# Reading a nanobody's interface with a GIY-YIG nuclease family protein

The surface this nanobody covers is mostly helical. One stretch sets acidic side chains beside isoleucines, and another displays a histidine among hydrophobic and charged neighbours. It belongs to a GIY-YIG nuclease family protein from Cytophagales. Every structure and binding effect here is a model's computed estimate, and nothing has been measured.

The target: MNRKGDRKKKPGEIEIQMEDVEIILGDDVVHLDKIINIVYCARCEVGYNSTIENYTIYLNKLDDILFVGQCAKCKNQVARYVETGENHSKAEVARHIRTIKKEFKVIKAKKL

The starting nanobody: EVQLVESGGGLVQAGGSLRLSCVASGINQNLKFLAWYRQPPGNERDWVATISKSTLYYADSVKGRFTVSRDNAKNTLYLQMNSLEPEDTATYYCWDLNRHIWGQGTLVTVSS

Predicted structure:
């Protein structure tokens, strides 16, 4: 089960939302459907023909986007990386998202 | 071509107020993801505030003194700065996060 809290985050990873993915990707958001639908599942298929579902999204230590979820066909855990950290402007935005998530966590705690 | 132009900077005494504007030109869609950063003399850019759709985020150093607002009809982002301190002296930049575009900056000098 890929609920929040079921998978231990790796050092430097933060959980992000789809809104954050869209901001980081910028114009490349048009490729989001391919990112989600061209996923490798070692158990079901040879090649990149699986869809990831029930996923949690992370920004990793390198400012890459990571989807972690289930293969739509067999429910085995699958992951999909997007190397946004290799692009200067995307990495710049990713660092901003990391700053916001740090401050947002504090604000949320104070609301209730 | 999308451009961001900041204005409203100037010299103000400590305890005073200023309102900065960031006008976007060359776009035909609402501004959704915008941020203010500032660069104090001889230092790196520091985050000030962000507006993300309907959520407002502020750095701890400006919380309660600065207010971000947006006028979509004018494609303008505002930063209302109250109770200014000499430490607020910096060049202030606006940033369109999802278009990955920075403005040119406007200088704010706060004298004691």
């Amino acid at each position: 089960m890929n609920r929040k809290g079921d998978r231990k985050k790796k050092p430097g990873e933060i959980e992000i939302q789809m809104e954050d993915v869209e901001i980081i990707l910028g114009d490349d958001v048009v490729h989001l459907d391919k990112i989600i639908n061209i996923v490798y599942c070692a158990r079901c298929e040879v090649g990149y023909n699986s869809t990831i579902e029930n996923y949690t999204i992370y920004l990793n230590k390198l400012d890459d986007i990571l989807f972690v979820g289930q293969c739509a066909k067999c429910k085995n855990q699958v992951a999909r990386y997007v190397e946004t950290g290799e692009n200067h402007s995307k990495a710049e935005v990713a660092r901003h998202i990391r700053t916001i998530k740090k401050e947002f966590k504090v604000i949320k705690a104070k609301k209730l | 071509e999308v451009q961001l132009v900041e204005s409203g900077g100037g010299l103000v005494q400590a305890g005073g107020s200023l309102r900065l504007s960031c006008v976007a030109s060359g776009i035909n869609q609402n501004l959704k993801f915008l941020a203010w950063y500032r660069q104090p003399p001889g230092n790196e850019r520091d985050w000030v505030a962000t507006i993300s759709k309907s959520t407002l985020y502020y750095a701890d150093s400006v919380k309660g003194r600065f207010t971000v607002s947006r006028d979509n009809a004018k494609n303008t982002l505002y930063l209302q700065m109250n109770s200014l301190e000499p430490e607020d002296t910096a060049t202030y930049y606006c940033w369109d996060l999802n278009r990955h575009i920075w403005g040119q900056g406007t200088l704010v000098t706060v004298s004691s």

Numbering runs sequentially along each chain, without an antibody scheme. At the start, binder Y37, W47, T50, W95 and L97 surround target H96, while binder F33 lies against target E19 and I23. Each variant is compared with the parent sequence, the best design up to that point.

## The CDR2 loop

What happens when CDR2 takes on a negative charge through S54->D? The variant is predicted to bind better. Binder S54 has no lasting contact, and the aspartate only grazes the target's tail at K110, K111 and L112, but binder I51 and L56 now settle against L112. Attraction to the lysines may draw the tail closer. D54 joins the parent sequence.

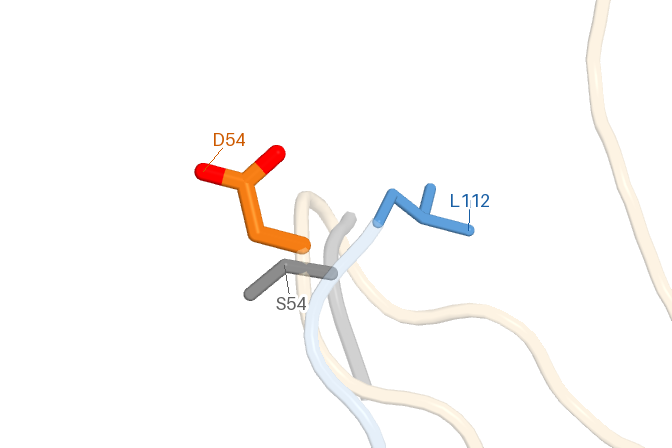
S54->D near target L112, with the old side chain gray, the new one orange and target residues blue. The close-ups each come from a single predicted structure, whose polar contacts are dashed; some don't hold up in repeat predictions, and the text doesn't count them.

What does L56->Y do, two positions along? Predicted binding is essentially unchanged, and the leucine stays. Binder L56 rests against target K110 and L112, whereas the tyrosine finds no regular partner. Binder I51 also leaves L112, and binder S52 loses its hydrogen bond to target E19. These contacts appear dispensable here.

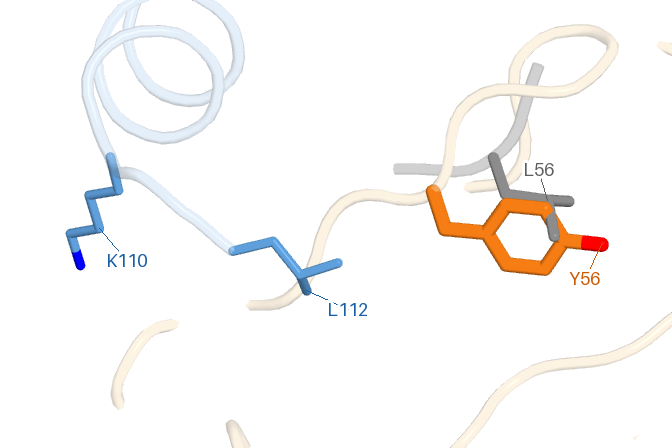
L56->Y with target K110 and L112.

How does the pair T50->I and A59->V fare? It is predicted to impair binding severely, and the model cannot place the binder with confidence. In the parent sequence, binder T50 touches and hydrogen-bonds to target H96, while A59 has no consistent contact. Isoleucine lacks the hydroxyl for that bond, a plausible cause, although the valine may share the blame. Both are discarded.

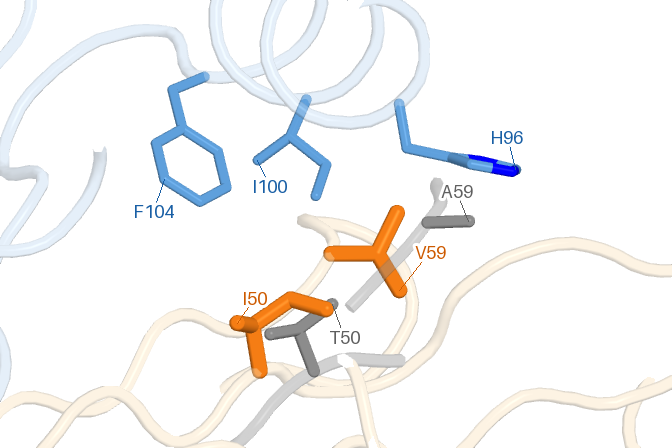
T50->I and A59->V with target H96, I100 and F104.

And if leucine gives way to its isomer, in L56->I? This variant underperforms in silico and is dropped. The isoleucine loses target K110 and L112, and binder I51 lets go of L112. Since tyrosine sheds the same contacts at no cost, they do not explain the result. Branching at the beta carbon, next to the backbone, may suit this loop poorly.

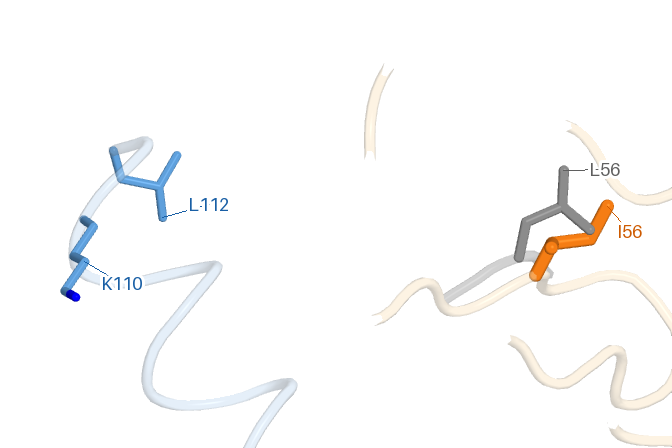
L56->I with target K110 and L112.

## CDR3 and CDR2 along the helices

What comes of shortening a CDR3 side chain with L97->V? The mutation is expected to reduce affinity, so it is not kept. Binder L97 touches target H96, and valine reaches both H96 and V93. However, binder F33 moves from target E19 to H96, and the S52 hydrogen bond to E19 disappears. A local gain may be outweighed by rearrangement nearby.

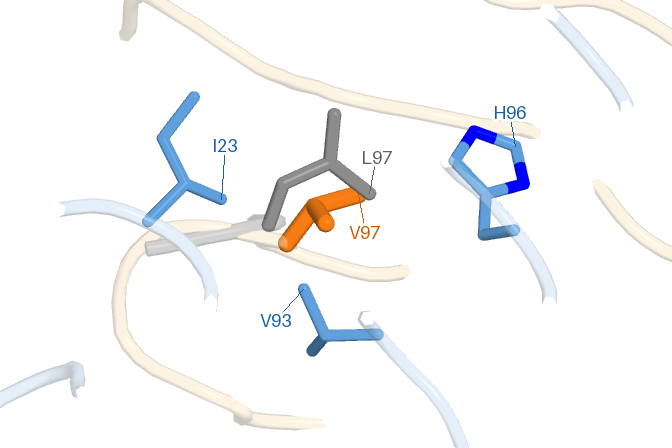
L97->V with target I23, V93 and H96.

Back in CDR2, what do L56->V and Y57->W do together? The pair is predicted to bind far worse and is rejected. Valine gives up target K110 and L112 and merely brushes K108 and A109. Binder Y57 lies against target I107 in this parent sequence, while tryptophan sits on I100 and F104. Binder S52 again loses target E19. Beta branching at 56 is a suspect, but the larger ring cannot be cleared.

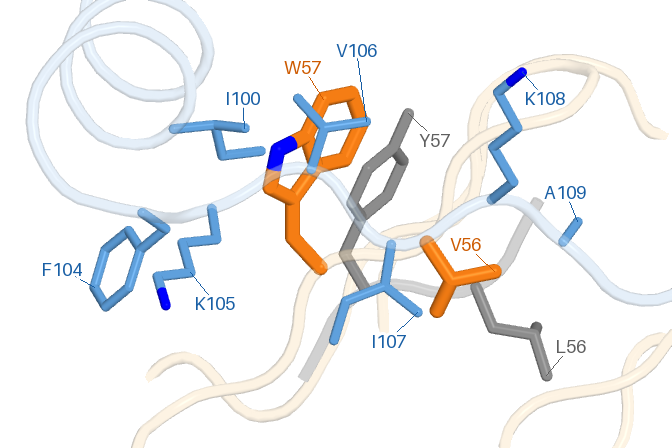
L56->V and Y57->W with target I100, F104 and K105 through A109.

What about L56->T with Y57->F at the same positions? These too underperform heavily in silico, and neither is retained. Threonine makes no lasting contact, and phenylalanine trades target I107 for I100 and F104. Binder I51 loses target L112, and S52 loses E19. Every beta-branched residue tried at 56 belongs to a poorer variant, though here the missing tyrosine hydroxyl could also matter.

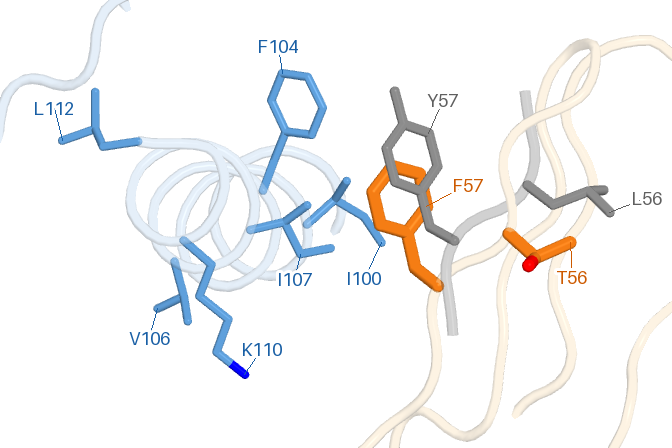
L56->T and Y57->F with target I100, F104, I107, K110 and L112.

Suppose a CDR3 side chain is removed altogether, by L97->G? A large drop in affinity is expected, and the leucine remains. Glycine abandons target H96 and scarcely reaches V93. Binder F33 and S52 lose target E19, and binder H100 loses its hydrogen bond to the backbone of target I23, gaining one to that of S89. An empty space and a looser loop could both contribute.

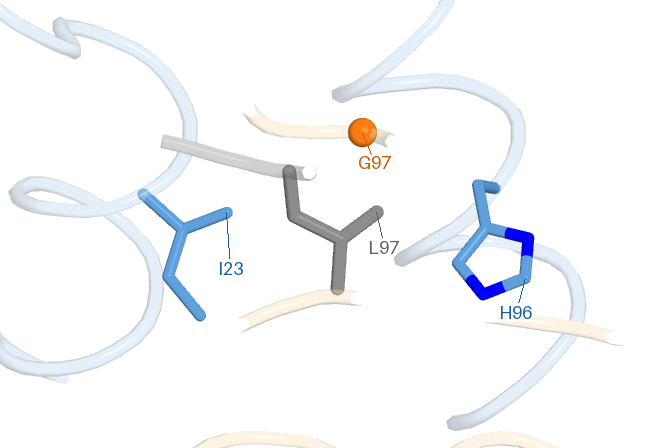
L97->G with target I23 and H96.

What if the size is kept and the shape altered, with L97->I? The variant is predicted to bind much worse and is set aside. Isoleucine adds target V93 to the H96 contact, yet binder F33 leaves target E19, L56 leaves L112, and H100 loses its bond to the I23 backbone. In this parent sequence, the new shape seems to unsettle the surrounding loops.

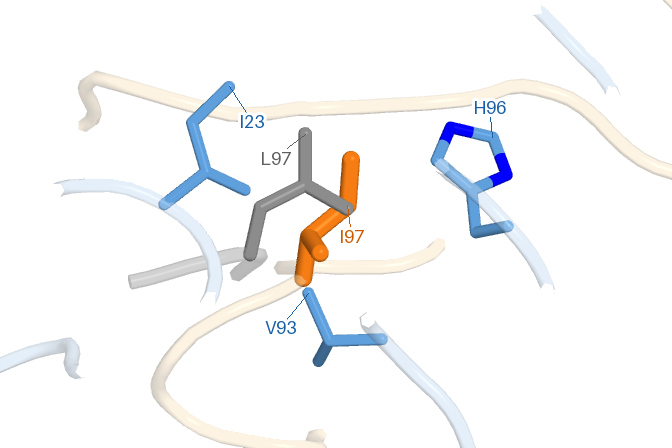
L97->I with target I23, V93 and H96.

## CDR2 and CDR1 around the acidic patch

What does a long, positive side chain do in S52->R? It is expected to enhance affinity. Binder S52 offers a hydrogen bond to target E19, whereas arginine forms salt bridges with both E19 and D20. Binder T50 also gains contact with target I100. Matching the charge of this acidic patch is the likely benefit, and R52 is carried forward alongside D54.

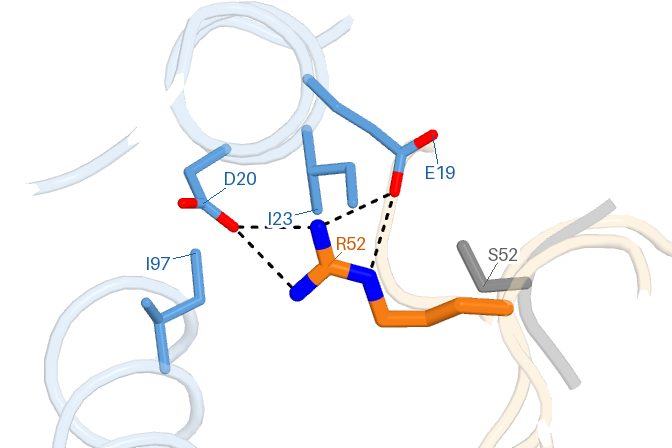
S52->R with target E19, D20, I23 and I97.

How does CDR1 respond to F33->V? The variant performs about like the parent sequence in silico, so phenylalanine stays. Valine keeps target I23 but loses E19. Binder L97 now reaches I23 as binder N98 leaves it, and binder T50 slips off target I100. Neighbours may be compensating for the smaller side chain.

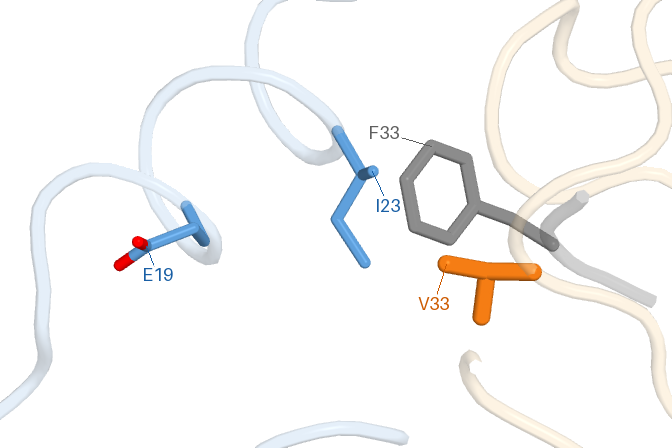
F33->V with target E19 and I23.

What follows from T55->M and Y57->I in CDR2? No real change in affinity is expected, and neither is adopted. Binder T55 only skims target V106, I107 and A109, while methionine lies against F104. Binder Y57, now on target I100 and V106, becomes an isoleucine that just grazes F104 and I107. One hydrophobic contact may be replacing another.

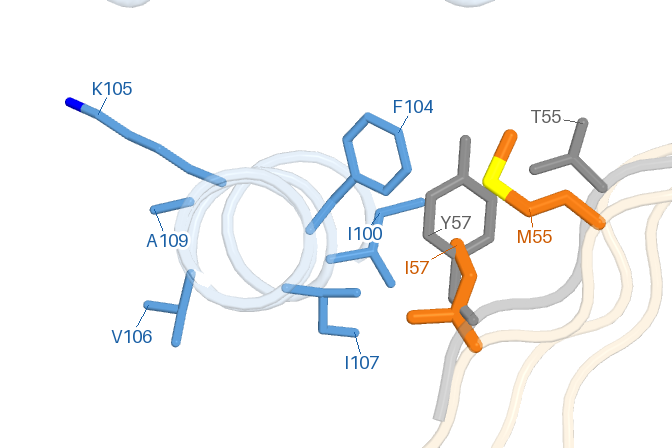
T55->M and Y57->I with target I100, F104, V106, I107 and A109.

## CDR1, CDR3 and their neighbours

What happens when L97->I returns, this time with L31->S in CDR1? The combination outperforms the parent sequence in silico. Neither leucine nor serine at 31 holds a target contact, while isoleucine again touches target V93 and H96. The pose shifts, and binder F33 leaves target E19 for H96, I97 and I100. Binder R52 loses E19 but keeps D20.

The deeper seating of F33 may explain the gain. Since L97->I alone fares badly in the earlier parent sequence, its effect appears to depend on context, perhaps S31, R52 or both. Neither mutation can take sole credit, and both are carried forward.

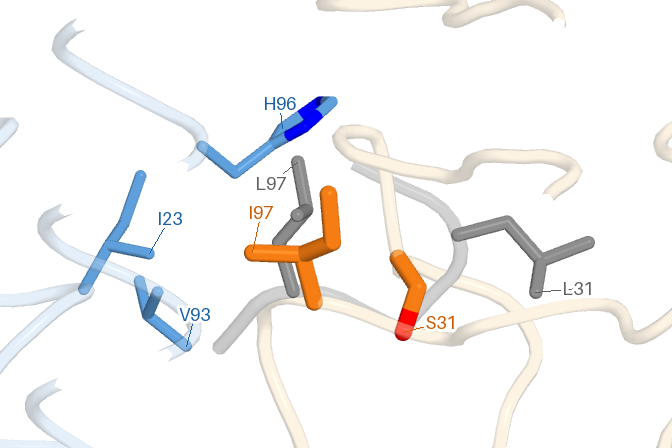
L31->S and L97->I with target I23, V93 and H96.

What of the adjacent position, with N30->L? Predicted binding holds level, and the asparagine is retained. Neither side chain keeps in contact with the target, so the added hydrophobic surface presumably has nothing to bury itself against.

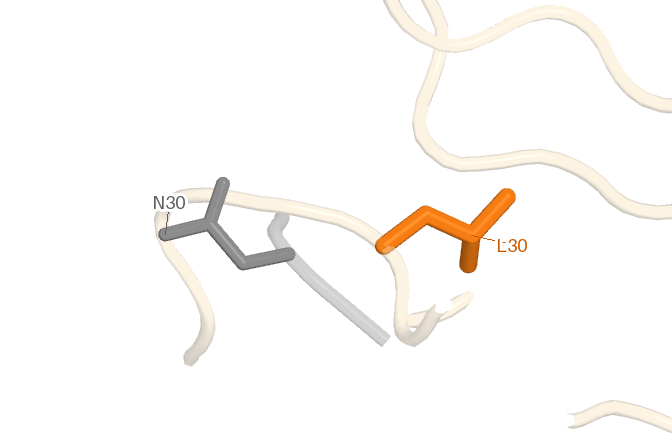
N30->L, with the old binder laid onto the new pose and no target residue close enough to draw.

How does CDR3 take W95->L together with N98->Q? The pair is predicted to impair binding sharply and is discarded. Binder W95 spans target E92, V93 and H96, and leucine holds none of them. Asparagine and glutamine at 98 both just brush target I23. Binder Y57 also leaves target F104, and H100 no longer rests against S89. Losing the broad ring is the likelier cause, though it is not tested alone.

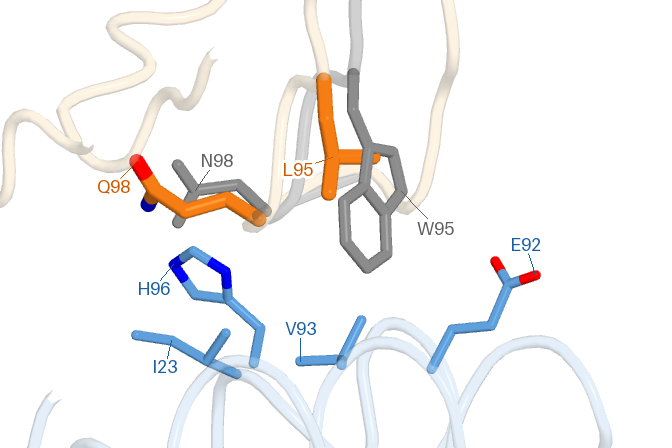
W95->L and N98->Q with target I23, E92, V93 and H96.

What does R52->H do beside the acidic patch? It is expected to reduce affinity, and arginine stays. Binder R52 forms a salt bridge with target D20, despite lying near the positive K101. Histidine, shorter and mostly neutral, makes a hydrogen bond to E19 instead. As with serine, that bond seems a poor substitute for a charge pair.

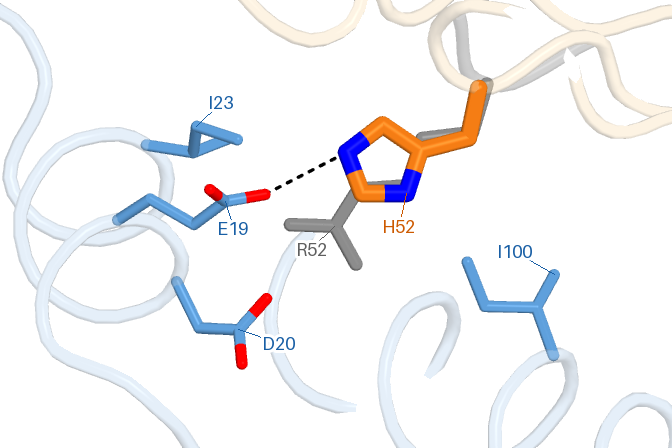
R52->H with target E19, D20, I23 and I100.

And Q29->S, in CDR1? The prediction is much the same as for the parent sequence, which is kept. Neither glutamine nor serine engages the target, so this position probably has little influence on the interface.

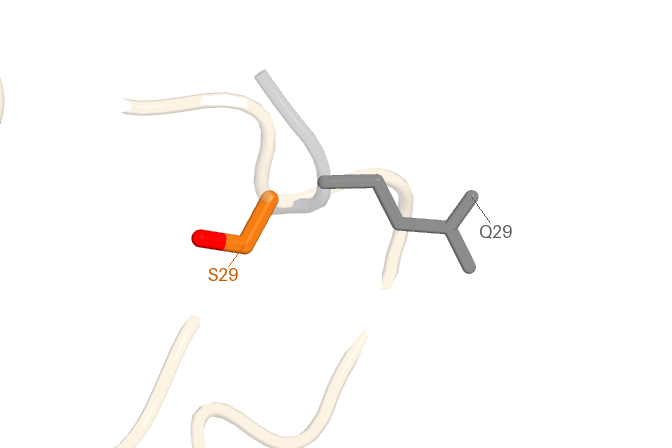
Q29->S, with no target residue close enough to draw.

What results from K32->D combined with I97->V? Affinity is expected to stay about where it is, and neither mutation is kept. Binder K32 has no regular partner, while aspartate sits near the like charge of target E19. Valine keeps target V93 but loses H96. Meanwhile, binder D54 and L56 gain backbone hydrogen bonds to target A109 and I107, respectively, which may offset those costs.

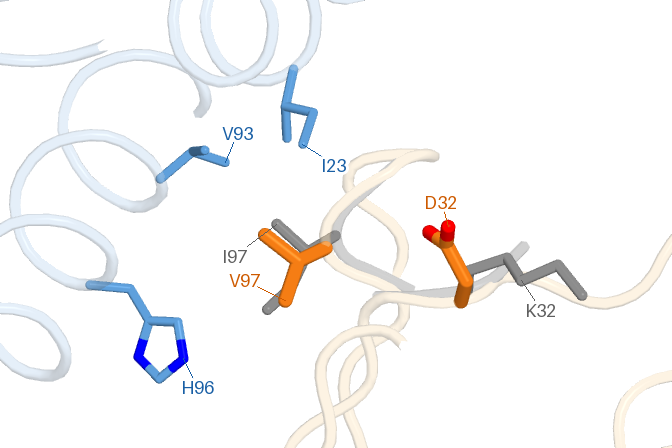
K32->D and I97->V with target I23, V93 and H96.

## What this target asks of a binder

The best design carries L31->S, S52->R, S54->D and L97->I. It is predicted to bind far better than the starting nanobody, with a confidently modelled interface.

Its sequence: EVQLVESGGGLVQAGGSLRLSCVASGINQNSKFLAWYRQPPGNERDWVATIRKDTLYYADSVKGRFTVSRDNAKNTLYLQMNSLEPEDTATYYCWDINRHIWGQGTLVTVSS

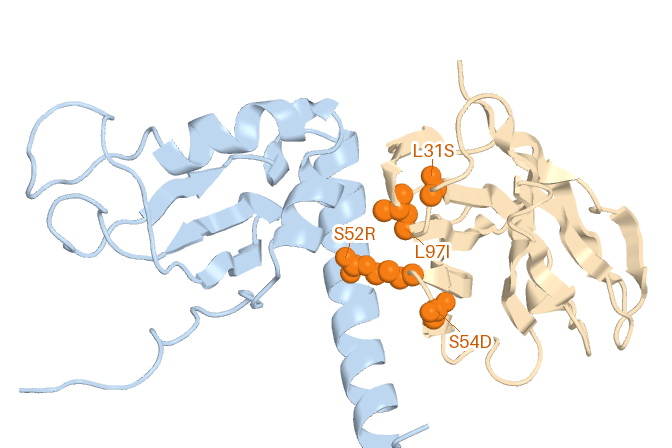
The final complex, with the target pale blue, the binder pale orange and side chains that differ from the start as orange spheres.

The predictions favor a close enclosure of target H96, with hydrogen bonds from binder Y37 and T50 and hydrophobic cover from F33, W47, W95 and I97. Binder Y57 covers target I100 and F104, W102 hydrogen-bonds to E92, and H100 links target S89 to the backbone of I23 and I24. Positions 33 and 57 can accept smaller hydrophobic residues in some settings. Position 97 appears to need a hydrophobic side chain whose best shape depends on its neighbours.

Around this core, the predictions favor complementary charge. Binder R52 pairs with target D20, K53 with E19 and K63 with E103, while aspartate is preferred to serine at 54, near the lysine-rich tail. They argue against glycine at 97, neutral residues at 52 and beta branching at 56. Paired mutations also caution against losing the hydroxyl at 50 or the large ring at 95, whereas the changes tried at 29 and 30 offer no predicted gain.